# Mutating a minibinder against a Thermoleophilia NYN domain protein

The target was an NYN domain-containing protein from Thermoleophilia bacterium.

Target sequence: MLLHVIIDGRNVMRSRWPNVGERELVEAVARWSAAHARTPIVAVVFDGTYEGDGPGMYEHDERTVVVATKGEIADDVIAREVEELRAELEPVIVATSDRELRARVEAHGAKVIGGGSFLQTVIPDTQRS

Starting binder sequence: DEDLYPKLSSFASYLEDYDVLIFKDDDDDDDEDSFTVFIFIRARVGGVITAELFEEKVNDEESLDEFLEEIREVIEEIKKKQEEERNQ

Co-folded model of the target and the binder:
């Protein structure tokens, strides 16, 4: 049993001004995950593209994957992944400030952390102490 | 919440021998004076993996301290079981 963290990429990027970049977010969460022994397993989900590249699955490292969705919005992909993981009783945290997505994933037993709080965890903003 | 981060950091040091993650969430603010703490603990006791995600909504230093003490008690129970496994 491992902790899974699924990130609503565009929503989380917009939780800080100026907005966090796509690569900046992915690199930060990967460093954060790698600082721990075996968990979390991370997926960052974007609508349609990642770094200008089209739909696909982009393995950043052994614990972090980026998903650029094809023909679906990120919310639907996230909710389906949560449902699959929760059916196997794996613990899941979703990072998003979208209230509709929160309700969808909580219905399957995932926990939710808001985008700003999640960014503070993985990219601490020391100027906001 | 920034007043409480040092306590969370200090508590993480107490747990360094375990796979432990600590999250703090204050973005869902139905109650502006409170925040939610998630603590994930993963440990092996003999051949069995114990893993659990704890969640508590806290609104001050005292309620955070009470939650962290509950988690400390969980860790102490795991430590006792690990010692028992080694003594068999």
């Amino acid at each position: 049993m491992l902790l899974h963290v699924i990130i609503d990429g565009r929503n989380v990027m917009r939780s800080r001004w100026p907005n966090v970049g796509e690569r900046e977010l992915v690199e930060a969460v990967a460093r954060w995950s790698a600082a721990h022994a075996r968990t979390p397993i991370v997926a960052v989900v974007f609508d349609g593209t990642y770094e200008g590249d089209g739909p696909g699955m982009y393995e950043h490292d052994e614990r972090t994957v980026v998903v650029a969705t094809k023909g679906e919005i990120a919310d639907d992909v996230i909710a389906r992944e949560v449902e699959e993981l929760r059916a196997e009783l794996e613990p899941v945290i979703v990072a998003t400030s979208d209230r509709e997505l929160r309700a969808r994933v909580e219905a399957h037993g995932a926990k939710v952390i808001g985008g700003g709080s999640f960014l503070q965890t993985v990219i601490p903003d020391t100027q906001r102490s | 919440d920034e007043d409480l981060y040092p306590k969370l950091s200090s508590f993480a040091s107490y747990l360094e021998d375990y796979d432990v993650l600590i999250f703090k969430d204050d973005d869902d603010d139905d109650d502006e004076d409170s925040f939610t703490v998630f603590i994930f603990i993963r440990a092996r006791v003999g051949g069995v993996i114990t893993a659990e995600l704890f969640e508590e909504k806290v609104n001050d230093e005292e309620s955070l301290d009470e939650f962290l003490e509950e988690i400390r008690e969980v860790i102490e129970e795991i430590k006792k079981k690990q010692e028992e496994e080694r003594n068999q």

All structures, gains, losses and neutral effects described here were computed rather than measured.

## 1. Glu2→Pro, Lys24→Phe, Asp28→Tyr

Binder Glu2 and Lys24 only grazed the target, while Asp28 formed a salt bridge with target Arg102. Swapped into the starting sequence, these mutations left predicted binding essentially unchanged, and were not kept. Phe24 packed against target Gln120, perhaps offsetting the lost bridge.

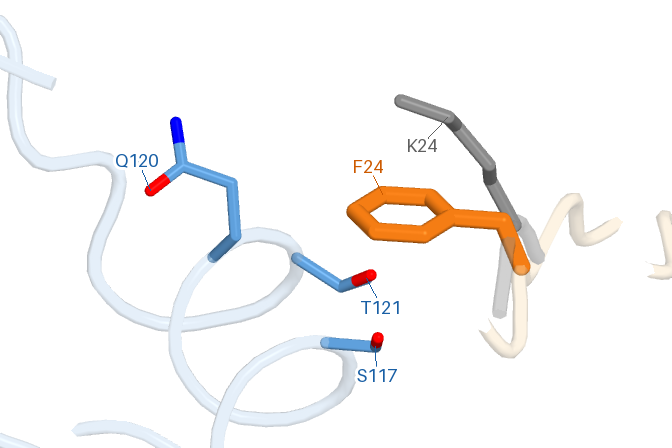
Lys24→Phe near target Ser117, Gln120 and Thr121, with the old side chain gray, the new one orange and target residues blue. The close-ups each come from a single predicted structure, whose polar contacts are dashed; the text counts only contacts that most of the models share.

## 2. Leu21→Phe, Arg44→Glu, Glu55→Met

Leu21 lay against target Trp32, His36, Thr39 and Pro40, Arg44 had no lasting contact, and Glu55 paired with target Lys111. With these mutations, the binder was predicted to bind worse. Phe21 traded target Trp32 for Leu3, and Met55 could not form the salt bridge; either may have contributed.

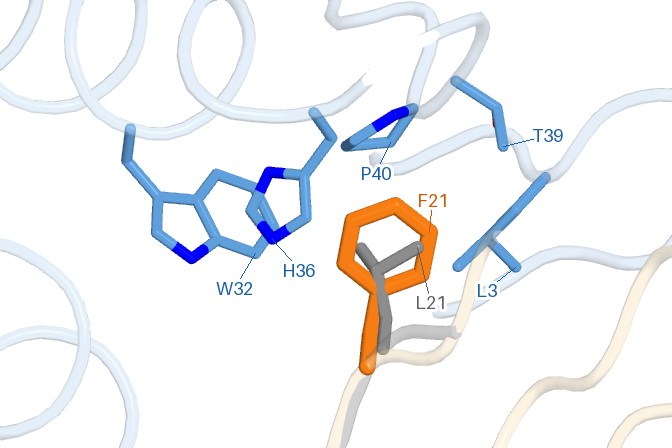
Leu21→Phe among target Leu3, Trp32, His36, Thr39 and Pro40.

## 3. Val20→His, Leu21→Ile, Phe40→Met

Val20 brushed target His36, Leu21 sat by target Trp32, and Phe40 covered target Leu3, Thr39 and Pro91. The variant behaved as a severely compromised binder in the model. No reliable pose emerged, possibly because two hydrophobic contacts were reshaped at once.

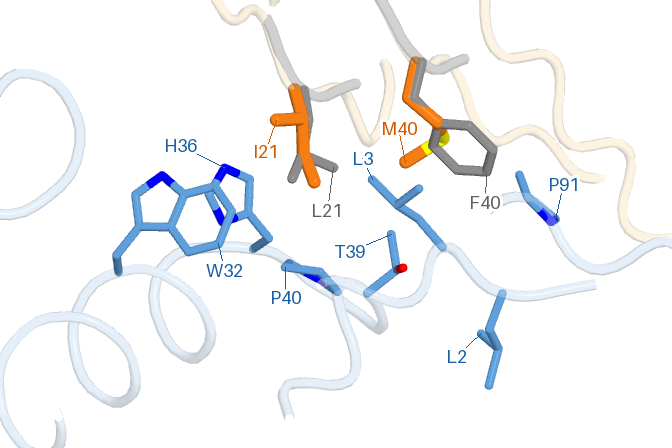
Leu21→Ile and Phe40→Met near target Leu3, Trp32, Thr39 and Pro91.

## 4. Asp27→Glu

Loop residue Asp27 hydrogen-bonded to the target backbone from Gly115 to Ser117, at the start of a helix. Applied to the parent sequence, the mutation strongly favored predicted binding and was carried forward. Glu27 kept backbone bonds to target Gly116 and Ser117 and added a hydrogen bond to Ser97. A helix's first amide groups suit a carboxylate, and the longer side chain probably positioned it better.

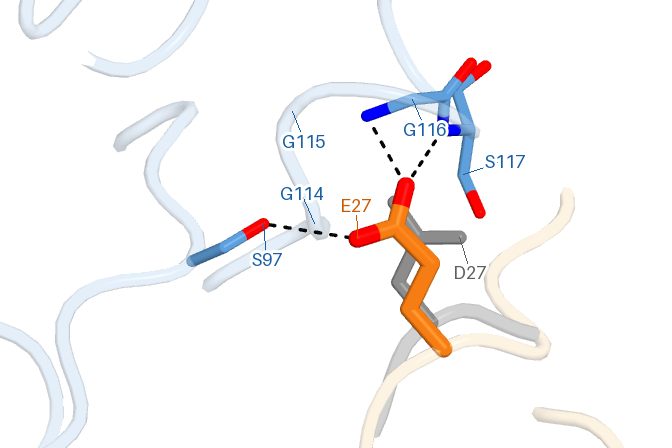
Asp27→Glu beside target Ser97 and Gly114 through Ser117.

## 5. Phe23→Arg

Phe23, on the binder's first strand, rested on target Leu3, Trp32, Ile93 and Ile113. Swapped into the parent sequence, arginine sharply impaired modelled binding. The complex had no trustworthy pose, most likely because this hydrophobic patch could not accommodate a charge.

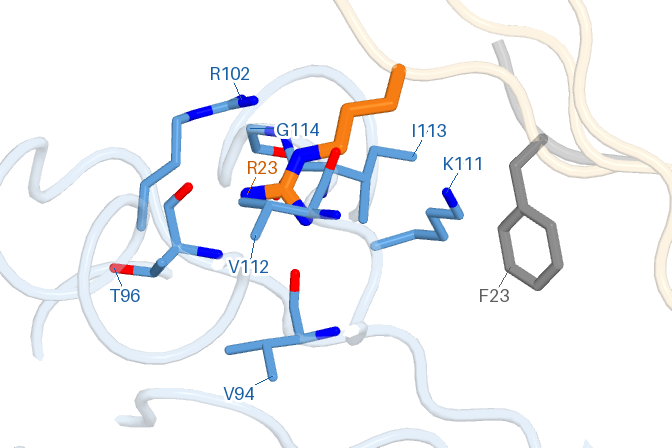
Phe23→Arg laid onto the earlier pose, near target Val94, Arg102 and Ile113.

## 6. Phe23→Leu, Glu27→Met, Leu53→Gln

Phe23 occupied the hydrophobic patch, Glu27 capped the target helix, and Leu53 touched target Pro91 and Ile93. With these mutations, the binder was expected to bind far worse. Leu23 stayed on the patch, but Met27 lost the hydrogen bonds and Gln53 let go of target Ile93, making those two the likelier causes.

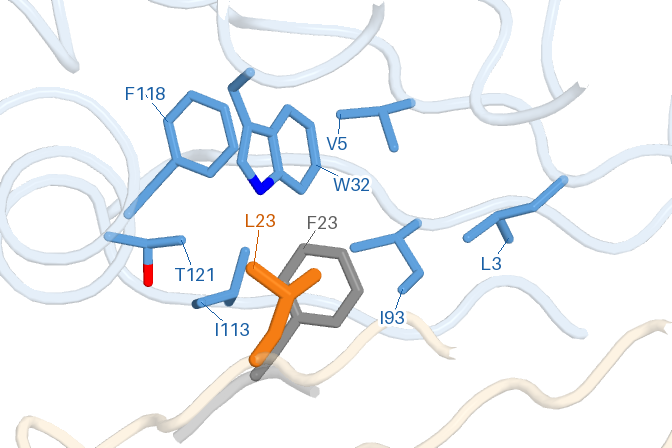
Phe23→Leu among target Leu3, Trp32, Ile93, Ile113 and Thr121.

## 7. Asp1→Glu

The binder's first residue had no stable contact with the target. The variant behaved as a weaker binder in the prediction. Glu1 made no lasting contact either, so the contacts left this result unexplained.

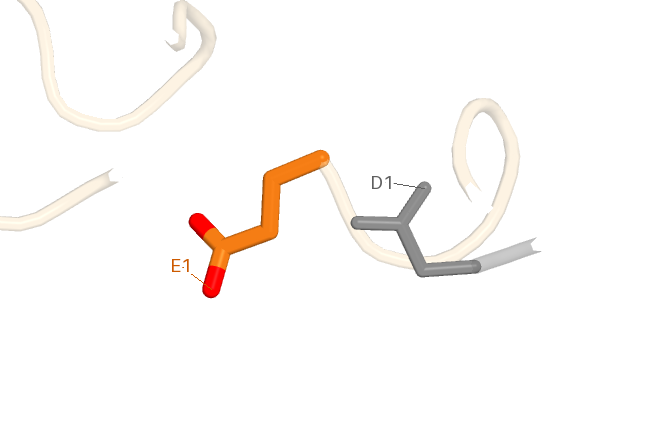
Asp1→Glu, with the old binder laid onto the new pose and no target residue close enough to draw.

## 8. Val20→Pro, Phe23→Leu, Asp26→Ser

Val20 skimmed target His36, Phe23 sat on the hydrophobic patch, and Asp26 bonded to target Ser117 through both backbone and side chain. Applied together, the mutations favored predicted binding, and the variant became the parent sequence. Leu23 exchanged target Leu3 for Thr121, while binder Leu21 picked up target Leu3 and binder Phe38 gained target Ile113. Ser26 kept only the backbone bond. Better packing or a loop stiffened by Pro20 may have helped, but neither was isolated.

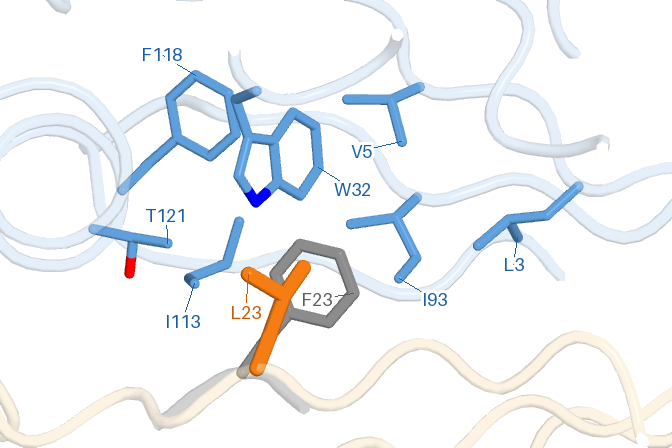
Phe23→Leu beside target Trp32, Ile93, Ile113 and Thr121.

## 9. Leu21→Phe, Lys24→Thr, Asp30→Trp

Leu21 contacted target Leu3, Trp32, His36 and Pro40; Lys24 was marginal, and Asp30 had no steady partner. Swapped in, the mutations greatly impaired computed binding. Phe21 kept the same neighbors and Trp30 reached target Arg99, but binder Asp25 lost its salt bridge to target Arg102. That loss, or crowding by the new rings, may have been responsible.

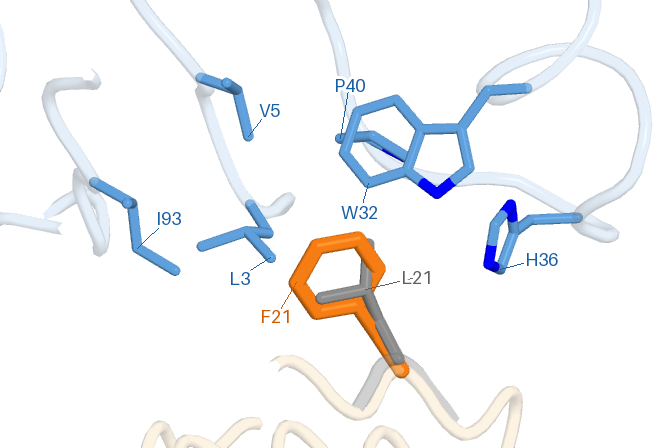
Leu21→Phe near target Leu3, Trp32, His36 and Pro40.

## 10. Asp25→Met, Glu27→Thr, Phe40→Thr

Asp25 bridged to target Arg102 and hydrogen-bonded to Gly114 and Ser117. Glu27 capped the target helix, and Phe40 covered target Leu3, Thr39 and Pro91. With these mutations, the binder was predicted to bind much worse. No dependable pose remained, plausibly because both carboxylates and a large hydrophobic contact disappeared together.

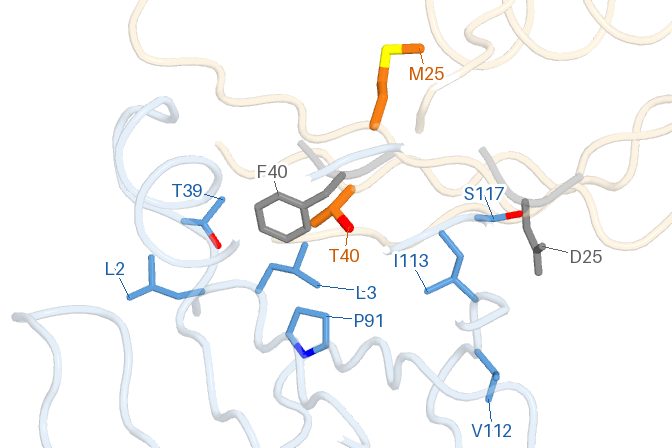
Asp25→Met and Phe40→Thr laid onto the earlier pose, near target Leu3, Pro91, Ile113 and Ser117.

## 11. Arg42→Asp

Arg42, on the second strand, hydrogen-bonded to the backbone of target Met1 and packed on Leu2, close to the like charge of Arg38. The variant behaved as a far poorer binder in the model. Asp42 gained a salt bridge with target Arg38 but lost both original contacts, and binder Phe40 slipped off target Thr39. Holding the target's N-terminus apparently mattered more than matching the nearby charge.

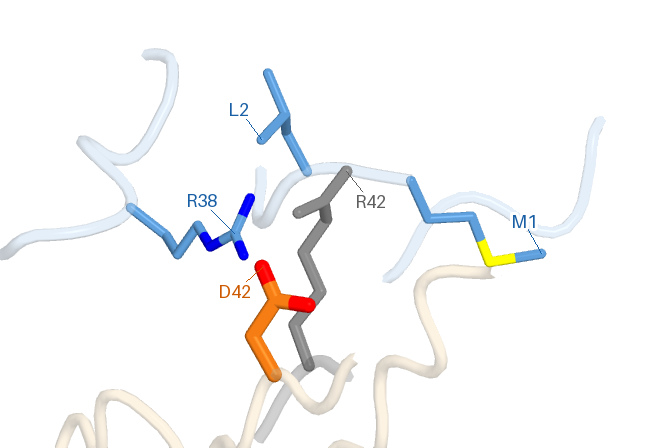
Arg42→Asp near target Met1, Leu2 and Arg38.

## 12. Asp19→Glu, Glu66→Ala, Glu69→Ala

Asp19 leaned on target Arg38, while Glu66 and Glu69, in the binder's second helix, had no regular contact. Applied to the parent sequence, the mutations were about neutral for predicted binding and were set aside. Glu19 formed a salt bridge with target Arg38 and touched Ala37, but such pairs often add little when exposed to water.

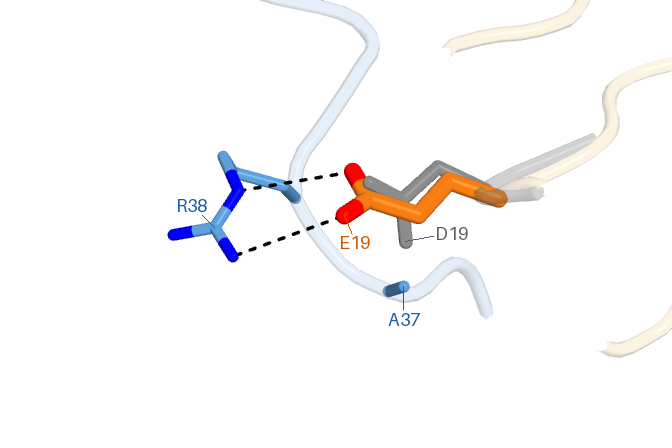
Asp19→Glu beside target Ala37 and Arg38.

## 13. Ser26→Arg, Glu27→Leu, Phe40→Leu

Ser26 and Glu27 bonded to the start of the target helix, and Phe40 spanned target Leu3, Thr39 and Pro91. Swapped in, these mutations severely impaired modelled binding. Arg26 preserved the backbone bond, but Leu27 lost steady contact and Leu40 reached only target Leu3. Both leucines probably contributed.

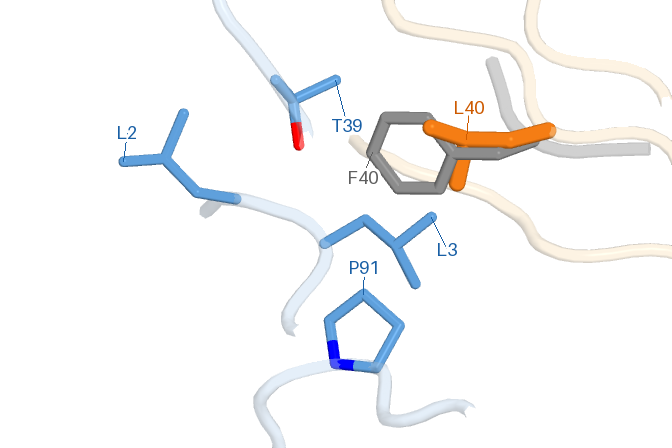
Phe40→Leu near target Leu2, Leu3, Thr39 and Pro91.

## 14. Pro20→Leu, Phe40→Leu, Arg42→Glu

Pro20 grazed target His36, Phe40 lay across target Leu3, Thr39 and Pro91, and Arg42 held the target's N-terminus. With these mutations, the binder was expected to bind far worse. Leu40 again retained only target Leu3. Glu42 paired with target Arg38 but abandoned Met1 and Leu2, repeating the apparently poor trade made by Asp42.

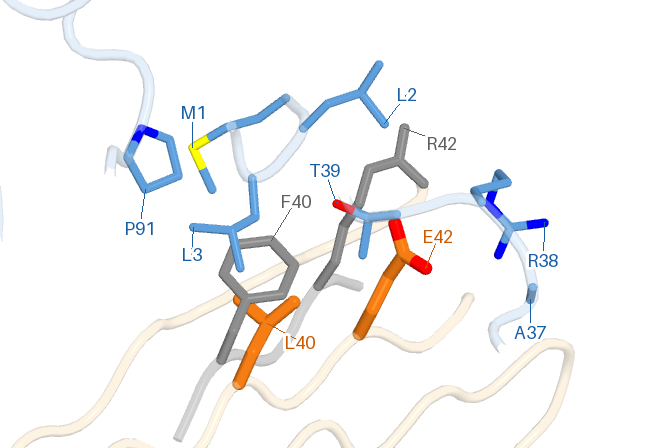
Arg42→Glu and Phe40→Leu near target Met1, Leu3, Arg38 and Pro91.

## 15. Asp29→Thr

Loop residue Asp29 had no persistent target contact. In the prediction, the variant behaved as a binder roughly equivalent to the parent sequence, which was retained. Thr29 also stayed clear of the target, suggesting a tolerant position.

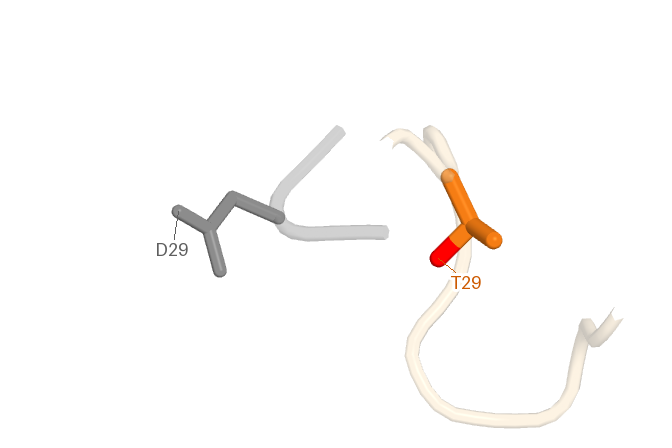
Asp29→Thr, with the old binder laid onto the new pose and no target residue within drawing range.

## 16. Glu2→His, Ala51→Ser, Glu55→Arg

Glu2 had no steady partner; on the third strand, Ala51 touched target Met1 and Glu55 paired with target Lys111. Applied to the parent sequence, the mutations disfavored predicted binding. Ser51 loosened its contact, and Arg55 replaced the salt bridge with a meeting of like charges. Either could have weakened this edge.

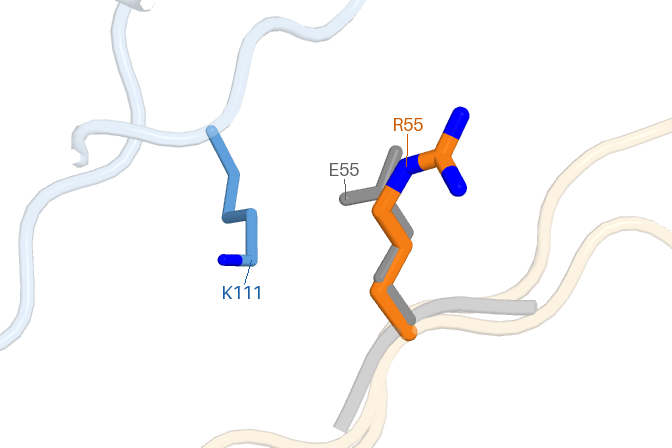
Glu55→Arg beside target Lys111.

## 17. Phe38→Leu, Arg42→Leu, Leu53→Glu

Phe38 packed on target Ile93 and Lys111 through Ile113, Arg42 held target Met1 and Leu2, and Leu53 contacted target Pro91, Ile93 and Lys111. Swapped in, the mutations drastically impaired computed binding. The pose became uncertain, perhaps from the combination of a lost ring, a lost hydrogen bond and a charge placed against hydrophobic residues.

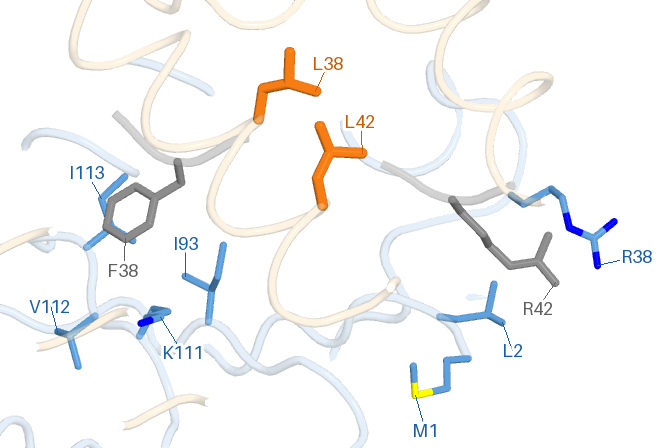
Phe38→Leu and Arg42→Leu laid onto the earlier pose, near target Met1, Leu2, Ile93 and Ile113.

## 18. Tyr5→Lys, Leu21→Val, Lys24→Val

Tyr5 had no stable contact, Leu21 touched target Leu3, Trp32, His36 and Pro40, and Lys24 brushed target Ile113 and Ser117. With these mutations, the binder was predicted to bind better, and all three were kept. Val21 exchanged target Pro40 for Thr39, and binder Phe40 gained target Leu2, while Lys5 and Val24 added no contacts. Valine favors strands and may have steadied this one, although no mutation could be credited alone.

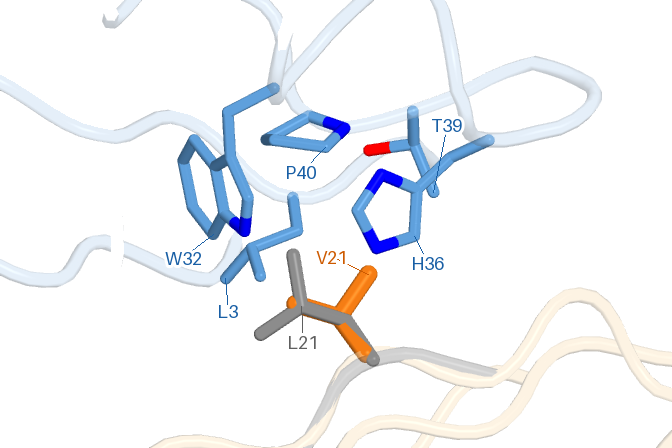
Leu21→Val among target Leu3, Trp32, His36, Thr39 and Pro40.

## What the predictions favored

The best design came from variant 18 and was predicted to bind far better than the start, with a confidently modelled interface. It carried Tyr5→Lys, Val20→Pro, Leu21→Val, Phe23→Leu, Lys24→Val, Asp26→Ser and Asp27→Glu.

Final binder sequence: DEDLKPKLSSFASYLEDYDPVILVDSEDDDDEDSFTVFIFIRARVGGVITAELFEEKVNDEESLDEFLEEIREVIEEIKKKQEEERNQ

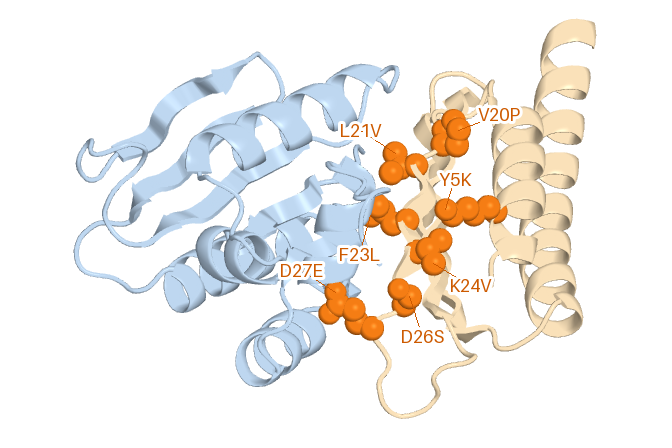
The final complex, with the target pale blue, the binder pale orange and side chains that differ from the start as orange spheres.

The predictions favored hydrophobic binder strands laid over target Leu3, Trp32, Pro91, Ile93 and Ile113. Valine or leucine suited binder position 21, and leucine or phenylalanine suited position 23, alongside Phe38, Phe40 and Leu53. Every variant that replaced one of those last three fared far worse, though always with other mutations present.

Around this core, the models favored Glu27 at the start of the target helix, the clearest single gain. They also favored keeping binder Asp25 by target Arg102, Glu55 by target Lys111, and Arg42 against the target's N-terminus.

The changes to avoid, on these predictions, were arginine at binder position 23, loss of the carboxylate at 27, and an acid at 42, despite its salt bridge to target Arg38. Phenylalanine at 21 also looked unfavorable, but was never tried alone.